# Designing a minibinder against a VOC domain-containing protein

The target is a VOC domain-containing protein from Actinomycetes.

Target sequence: MKPAPRVNHIGIVVADMDSAVAFFENVLGIEVPQVIDLGPAVGRVAMAPCGPVEIELIDYADPARRAKHLGNEQARIEHVAFDVEDAESSYEQLESAGVGFAGPLKTRPDCTTFFTDPATSHGLMFQFREPH

Starting binder sequence: SKEKAEKLQVENFYDEYINPLLKIDEDNITPEEEDLYRGVVIFLFRKFSKKDKKFFEELQEAMKKGLKARKKLLSKYSEEELKEILSSAVKSN

Here is the predicted structure of the unmutated complex.
Amino acid sequence: MKPAPRVNHIGIVVADMDSAVAFFENVLGIEVPQVIDLGPAVGRVAMAPCGPVEIELIDYADPARRAKHLGNEQARIEHVAFDVEDAESSYEQLESAGVGFAGPLKTRPDCTTFFTDPATSHGLMFQFREPH
Amino acid sequence: SKEKAEKLQVENFYDEYINPLLKIDEDNITPEEEDLYRGVVIFLFRKFSKKDKKFFEELQEAMKKGLKARKKLLSKYSEEELKEILSSAVKSN
Repeated sequence: MKPAPRVNHIGIVVADMDSAVAFFENVLGIEVPQVIDLGPAVGRVAMAPCGPVEIELIDYADPARRAKHLGNEQARIEHVAFDVEDAESSYEQLESAGVGFAGPLKTRPDCTTFFTDPATSHGLMFQFREPH
Repeated sequence: SKEKAEKLQVENFYDEYINPLLKIDEDNITPEEEDLYRGVVIFLFRKFSKKDKKFFEELQEAMKKGLKARKKLLSKYSEEELKEILSSAVKSN
């Protein structure tokens, strides 16, 4: 894929947002300036700037959804998100290479984006983003 | 003109992102609608919550209570009032 994608953020599912934020701030020295509560349908999300990359902390509100991602673990890296020049082109290139997707190409206020199906991308969920 | 370009930006943002959220059936939300909801709300809070504290504090409280409370809050405002709030936030960018 040319140019090579650049990491934008890493998504991490956590069991407890407050304790995760405290660890990032007090132990790692990474400021978490805002926690956004998206309500009981989703949960809480925090974006923490960490140099050229952001850390996205995700605390799902639904216990069943949280257990599906984490089991008994404190946290798990859920996805790596890349910036690319053209999301549609990247989608087509990945599809031609045999990669499947976890949903369609989507438009957001800040980017056009999609996620890969981990079963087809070496066990890892990748997000690809074309910034607007 | 800058005023015309900014007004069109607000109109396009509202039509593409806000209007679909207002039409979500709370009892039958699809995965695609949930994705749109999450992405738009995160973007709004990241970009604008510090610039219009009253509206976004009310929205934050409604978000904690769920989709029904969110729609109740948003239904308090006309389309033109919501666009005015967004216009203020966009111009501060």

All structures and outcomes described here come from computational prediction, and none from experiment.

## The contacts at target Arg65, Ile36 and Asp37

The first mutant is Glu34Arg. In the starting design, our initial template, Glu34 of binder helix 2 rests against target Val42 and forms a salt bridge with target Arg65. Predicted affinity is much lower. The mutant has no reliable pose, so its contacts are unknown, but reversing the charge probably turns attraction to Arg65 into repulsion.

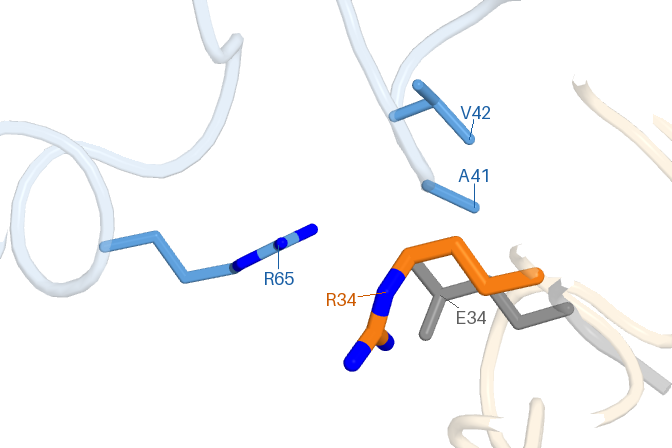
Glu34Arg near target Ala41, Val42 and Arg65, with the old side chain gray, the new one orange and target residues blue. The close-ups each come from a single predicted structure, whose polar contacts are dashed; the text follows the consensus of the predictions, so the two can differ.

Phe45Met, further along helix 2, replaces a ring that lies against target Ile36. The modelled interaction gets weaker, and the binder cannot be placed with confidence. Methionine is also hydrophobic, but its flexible chain may cover the isoleucine less well than a flat, rigid ring.

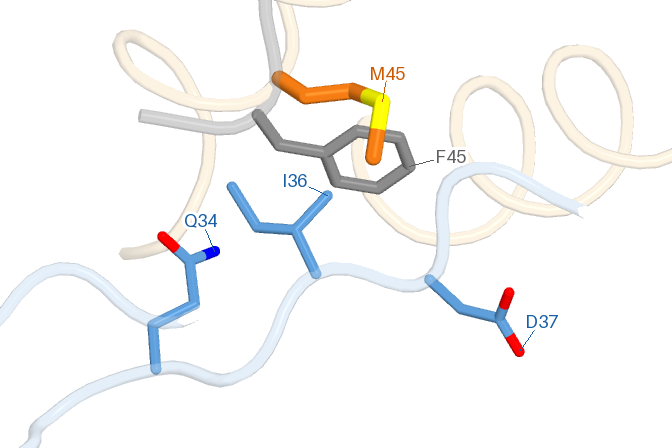
Phe45Met beside target Gln34, Ile36 and Asp37.

In binder helix 3, Gln60 touches target Asp37 and hydrogen-bonds to its backbone. The substitution Gln60Arg is expected to reduce affinity sharply. No dependable pose emerges. Although arginine looks like a natural partner for aspartate, it may be too long to reproduce the backbone bond.

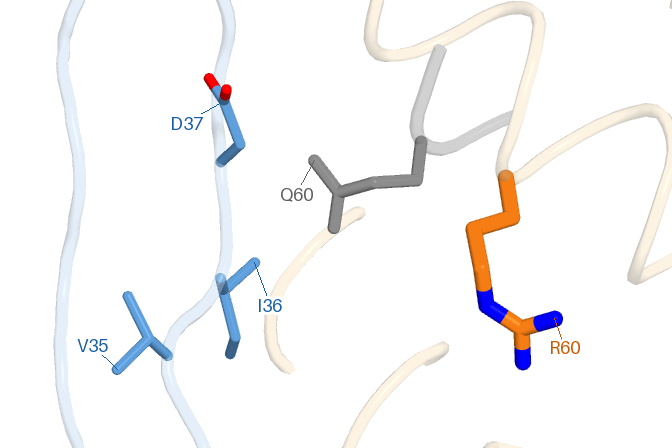
Gln60Arg beside target Val35, Ile36 and Asp37.

## The target loops around Pro109 and Leu38

Tyr17Gln alters binder helix 1, where the tyrosine lies along target Thr107, Arg108 and Pro109 and hydrogen-bonds to the Arg108 backbone. Predicted affinity is lower, and the binding position is uncertain. Glutamine can still form hydrogen bonds, so the missing aromatic surface is a plausible cause: rings often stack well on proline.

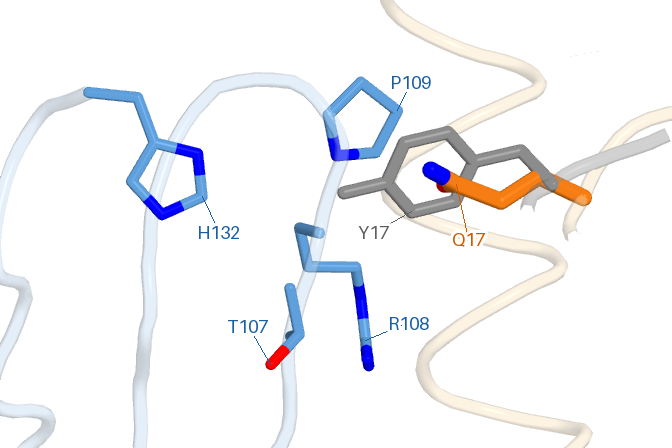
Tyr17Gln, laid onto the earlier design's pose, near target Thr107, Arg108, Pro109 and His132.

Gln60Ile puts a branched hydrocarbon in place of the binder amide that bonds to the target Asp37 backbone. The modelled interaction gets far weaker, with no trustworthy pose. An isoleucine side chain cannot hydrogen-bond at all. Together with the arginine mutant, this suggests that the site needs a polar group with the right reach.

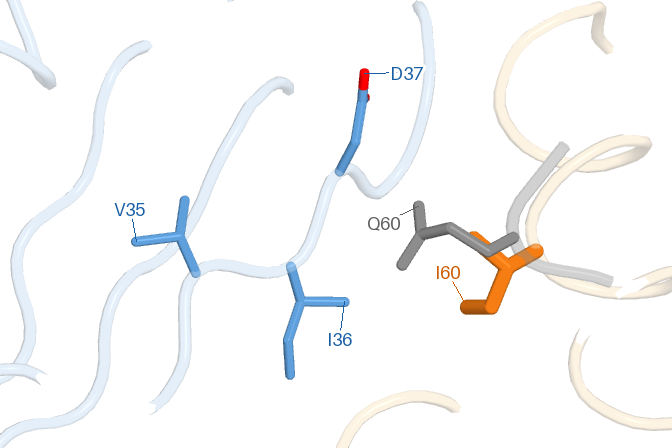
Gln60Ile beside target Val35, Ile36 and Asp37.

Ile42, in the middle of binder helix 2, makes a hydrophobic contact with target Leu38. Its isomeric substitution, Ile42Leu, is expected to reduce affinity. The pose is unresolved, but since size and polarity hardly change, the position of the branch may matter to the fit.

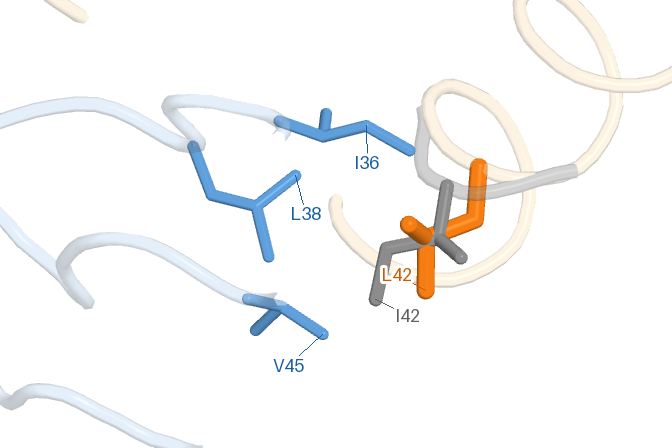
Ile42Leu near target Ile36, Leu38 and Val45.

Ile42Trp exchanges the same partner of target Leu38 for a large aromatic side chain. Predicted affinity is lower here too, and no convincing arrangement is found. Tryptophan offers more hydrophobic surface, but probably in a shape that this site accommodates poorly.

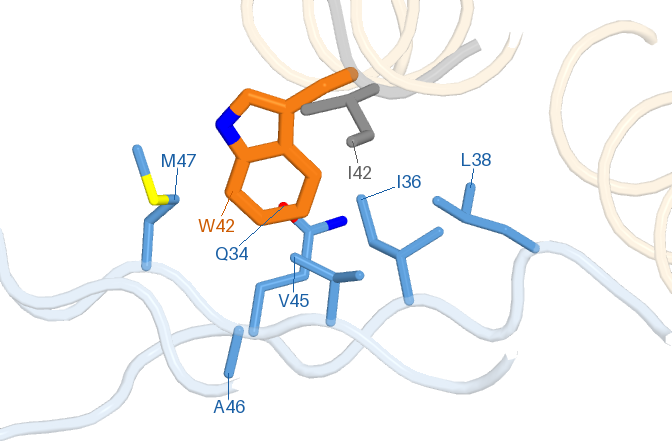
Ile42Trp near target Gln34, Ile36, Leu38, Val45, Ala46 and Met47.

With Tyr17Glu, an acid replaces the binder ring that covers target Thr107 through Pro109. The modelled interaction gets weaker, leaving the pose in doubt. Any attraction to Arg108 seems insufficient to compensate, and both substitutions at this position point to the value of the ring.

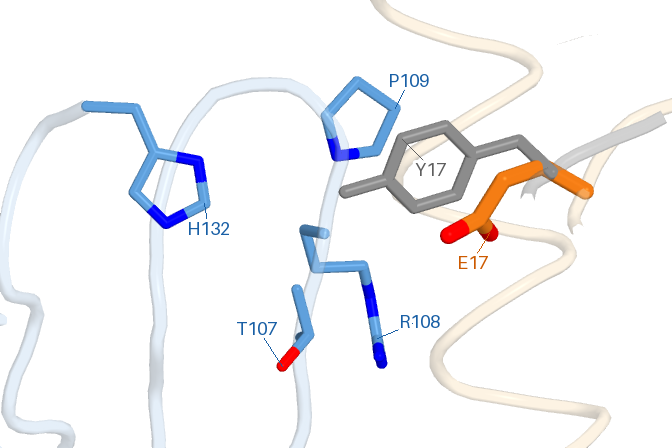
Tyr17Glu, laid onto the earlier design's pose, near target Thr107, Arg108, Pro109 and His132.

Ile42Gly removes the binder side chain that meets target Leu38. Predicted affinity is far lower, again without a reliable pose. Glycine presumably leaves a gap and may also loosen the helix. The leucine, tryptophan and glycine mutants together suggest that position 42 needs both hydrophobic bulk and a particular shape.

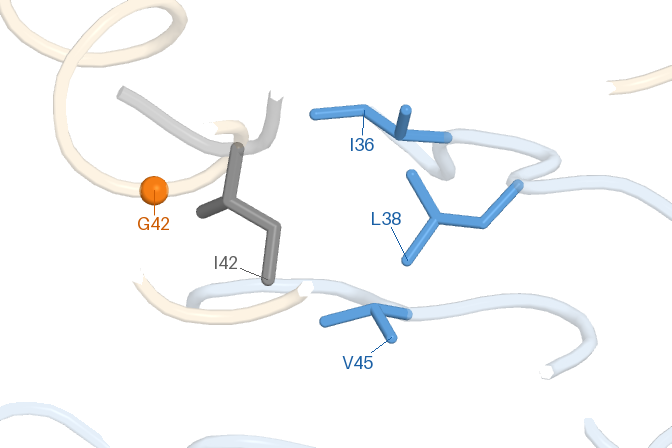
Ile42Gly near target Ile36, Leu38 and Val45.

## Helix 1 and the start of helix 2

Leu22Ala shortens a residue in binder helix 1 that has no consistent contact with the target. The modelled interaction gets stronger, and this mutant becomes the template. Ala22 also stays clear of the target. Elsewhere, binder Phe13 loses its contact with target Pro109, while binder Tyr17 and Asp35 lose, respectively, their packing and salt bridge with target Arg108. These contacts do not explain the gain, which may originate within the binder's fold.

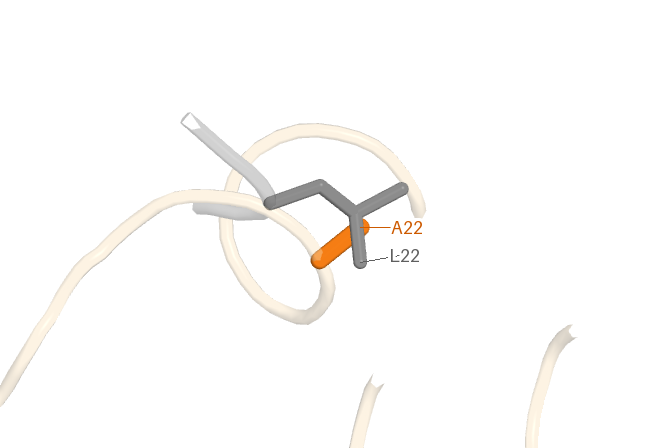
Leu22Ala, with no target residue close enough to be drawn.

Pro31Glu changes a residue early in binder helix 2 that likewise makes no lasting target contact. Predicted affinity is higher, so Glu31 joins Ala22 in the template. The glutamate lies against target Arg65 and forms a salt bridge with target Lys68. Binder Glu34 now also packs against Arg65, binder Asp35 pairs with that arginine instead of target Lys106, and binder Phe13 returns to target Pro109. Binder Arg38 gives up its contact with target Leu38 and its salt bridge with target Glu56. The gain probably comes from a cluster of acids facing the basic target helix, consistent with the Glu34Arg result.

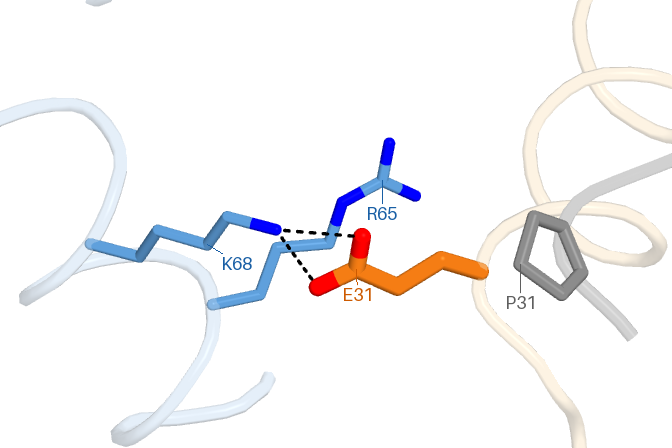
Pro31Glu facing target Arg65 and Lys68.

## Helix 2 and its surroundings

Phe45Tyr adds a hydroxyl to the binder ring, which in this template touches target Gln34 and Ile36. The substitution is expected to reduce affinity. Tyrosine keeps both contacts, while binder Arg38 regains target Leu38 and binder Phe13 leaves target Pro109. The cause is unclear, though the hydroxyl may be costly to shield from water.

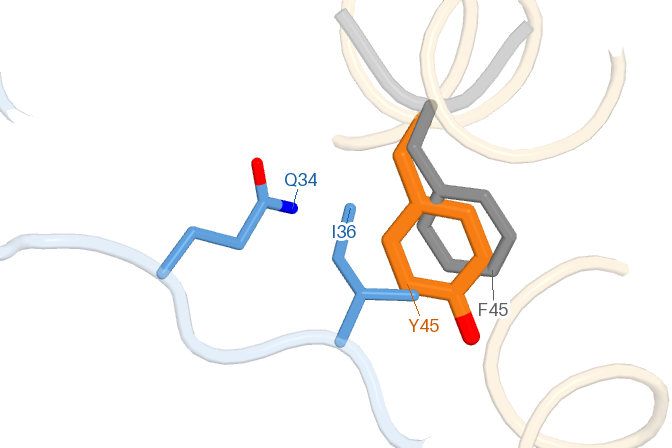
Phe45Tyr against target Gln34 and Ile36.

Gly39 of binder helix 2 only grazes target Arg108. With Gly39Trp, the modelled interaction gets much weaker. The tryptophan does pack against target Arg108 and Pro109, and binder Arg38 reaches target Leu38, but binder Glu34 ends up near the like charge of target Asp62. The bulky ring may shift the helix unfavorably, so added contact need not mean a better fit.

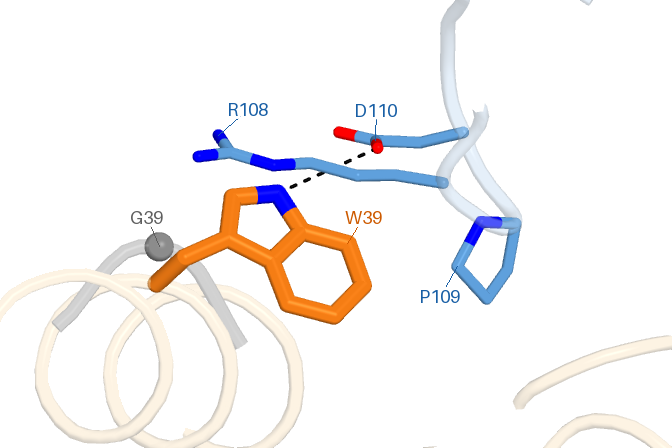
Gly39Trp near target Arg108, Pro109 and Asp110.

Gly39Ala adds just a methyl group at the same point of light contact with target Arg108. This is expected to enhance affinity, and Ala39 is carried into the template. Alanine still only brushes Arg108, while binder Ser49 gains a hydrogen bond to target Gln34. A likely explanation is that alanine stabilizes the helix better than glycine while fitting a space too tight for tryptophan.

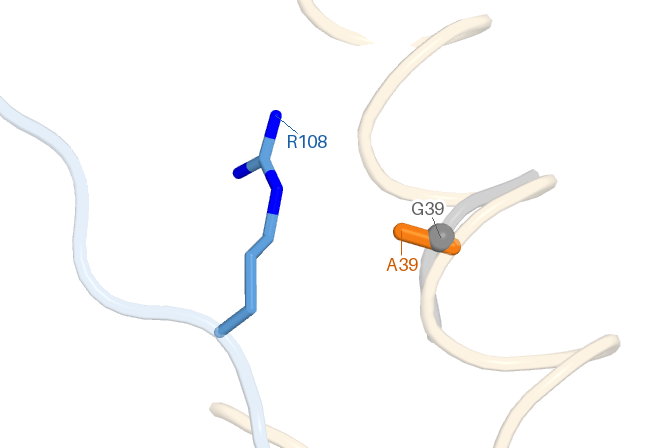
Gly39Ala beside target Arg108.

Phe45Tyr is now made in the Ala39 template, where the phenylalanine still lies against target Gln34 and Ile36. Predicted affinity is much lower. Tyr45 keeps these contacts and hydrogen-bonds to Gln34, binder Tyr17 bonds to the target Arg108 backbone, and binder Arg38 touches target Leu38. However, binder Ser49 loses its bond to Gln34, binder Gln60 loses its bond to the target Asp37 backbone, and binder Arg46 leaves target Met47. The hydroxyl may compete with Ser49, although that cannot account for the earlier tyrosine result. Both templates seem to prefer an unmodified phenyl ring.

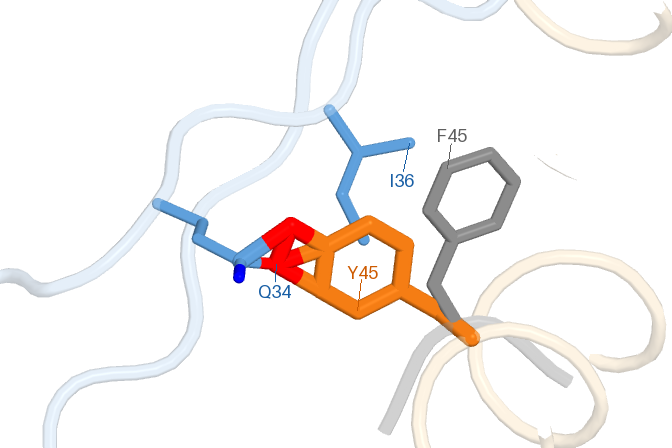
Phe45Tyr in the Ala39 template, against target Gln34 and Ile36.

Leu21Met changes a residue of binder helix 1 with no regular target contact. The modelled interaction gets weaker. Met21 also stays off the target, yet binder Tyr17 gains packing against target Thr107 and a bond to the Arg108 backbone. Binder Glu34 approaches target Asp62, and the same Ser49, Gln60 and Arg46 interactions disappear as in the preceding mutant. The effect is presumably indirect, perhaps through altered packing within the binder.

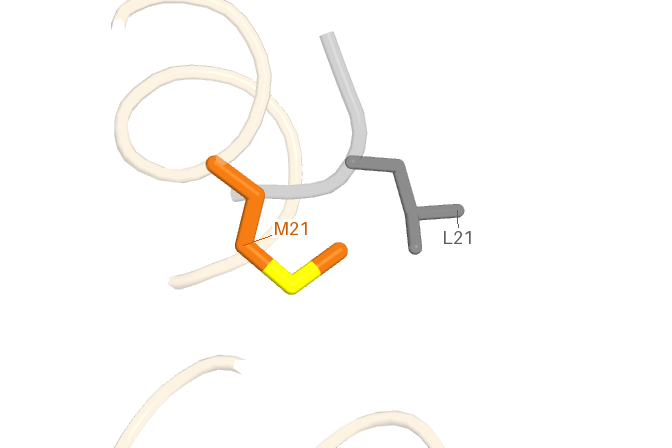
Leu21Met, with the old binder laid onto the new pose and no target residue close enough to be drawn.

## The interface as a whole

The best design is Leu22Ala/Pro31Glu/Gly39Ala. Its predicted affinity is much higher than that of the starting design, and its interface is modelled with confidence.

Final binder sequence: SKEKAEKLQVENFYDEYINPLAKIDEDNITEEEEDLYRAVVIFLFRKFSKKDKKFFEELQEAMKKGLKARKKLLSKYSEEELKEILSSAVKSN

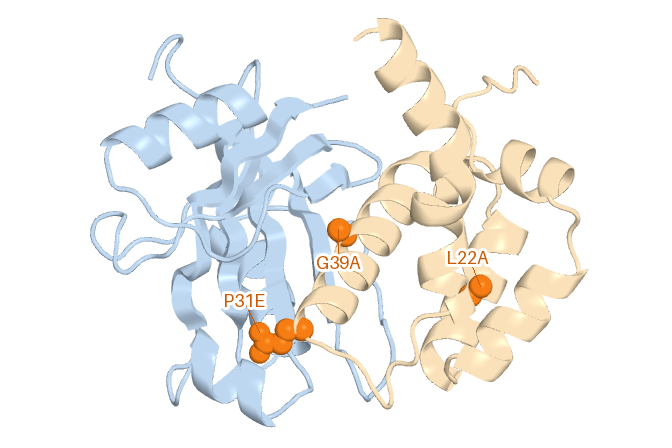
The final complex, with the target pale blue, the binder pale orange and side chains that differ from the start shown as orange spheres.

The predictions favor a binder whose second helix presents closely fitted hydrophobic side chains. Isoleucine is preferred at position 42, where it now meets target Val45 and Met47, and phenylalanine at 45, against target Gln34 and Ile36. Binder Tyr37 and Val41 cover target Leu38, while Val40 and Phe43 meet target Pro109, though these positions are not varied. An aromatic ring at binder position 17 also appears to suit Pro109.

Around this core, the predictions favor acids at binder positions 31 and 34, which join Asp35 in facing target Arg65, and glutamine at 60 for the target Asp37 backbone. The final model also has a salt bridge from binder Arg46 to target Glu54 and a hydrogen bond from binder Ser49 to target Gln34. Alanine is favored at 39 and, away from the target, at 22, with leucine retained at 21.

The changes to avoid, according to these predictions, are a positive charge at 34, bulk at 39, a reshaped or missing side chain at 42, methionine or tyrosine at 45, loss of the ring at 17, and arginine or isoleucine at 60.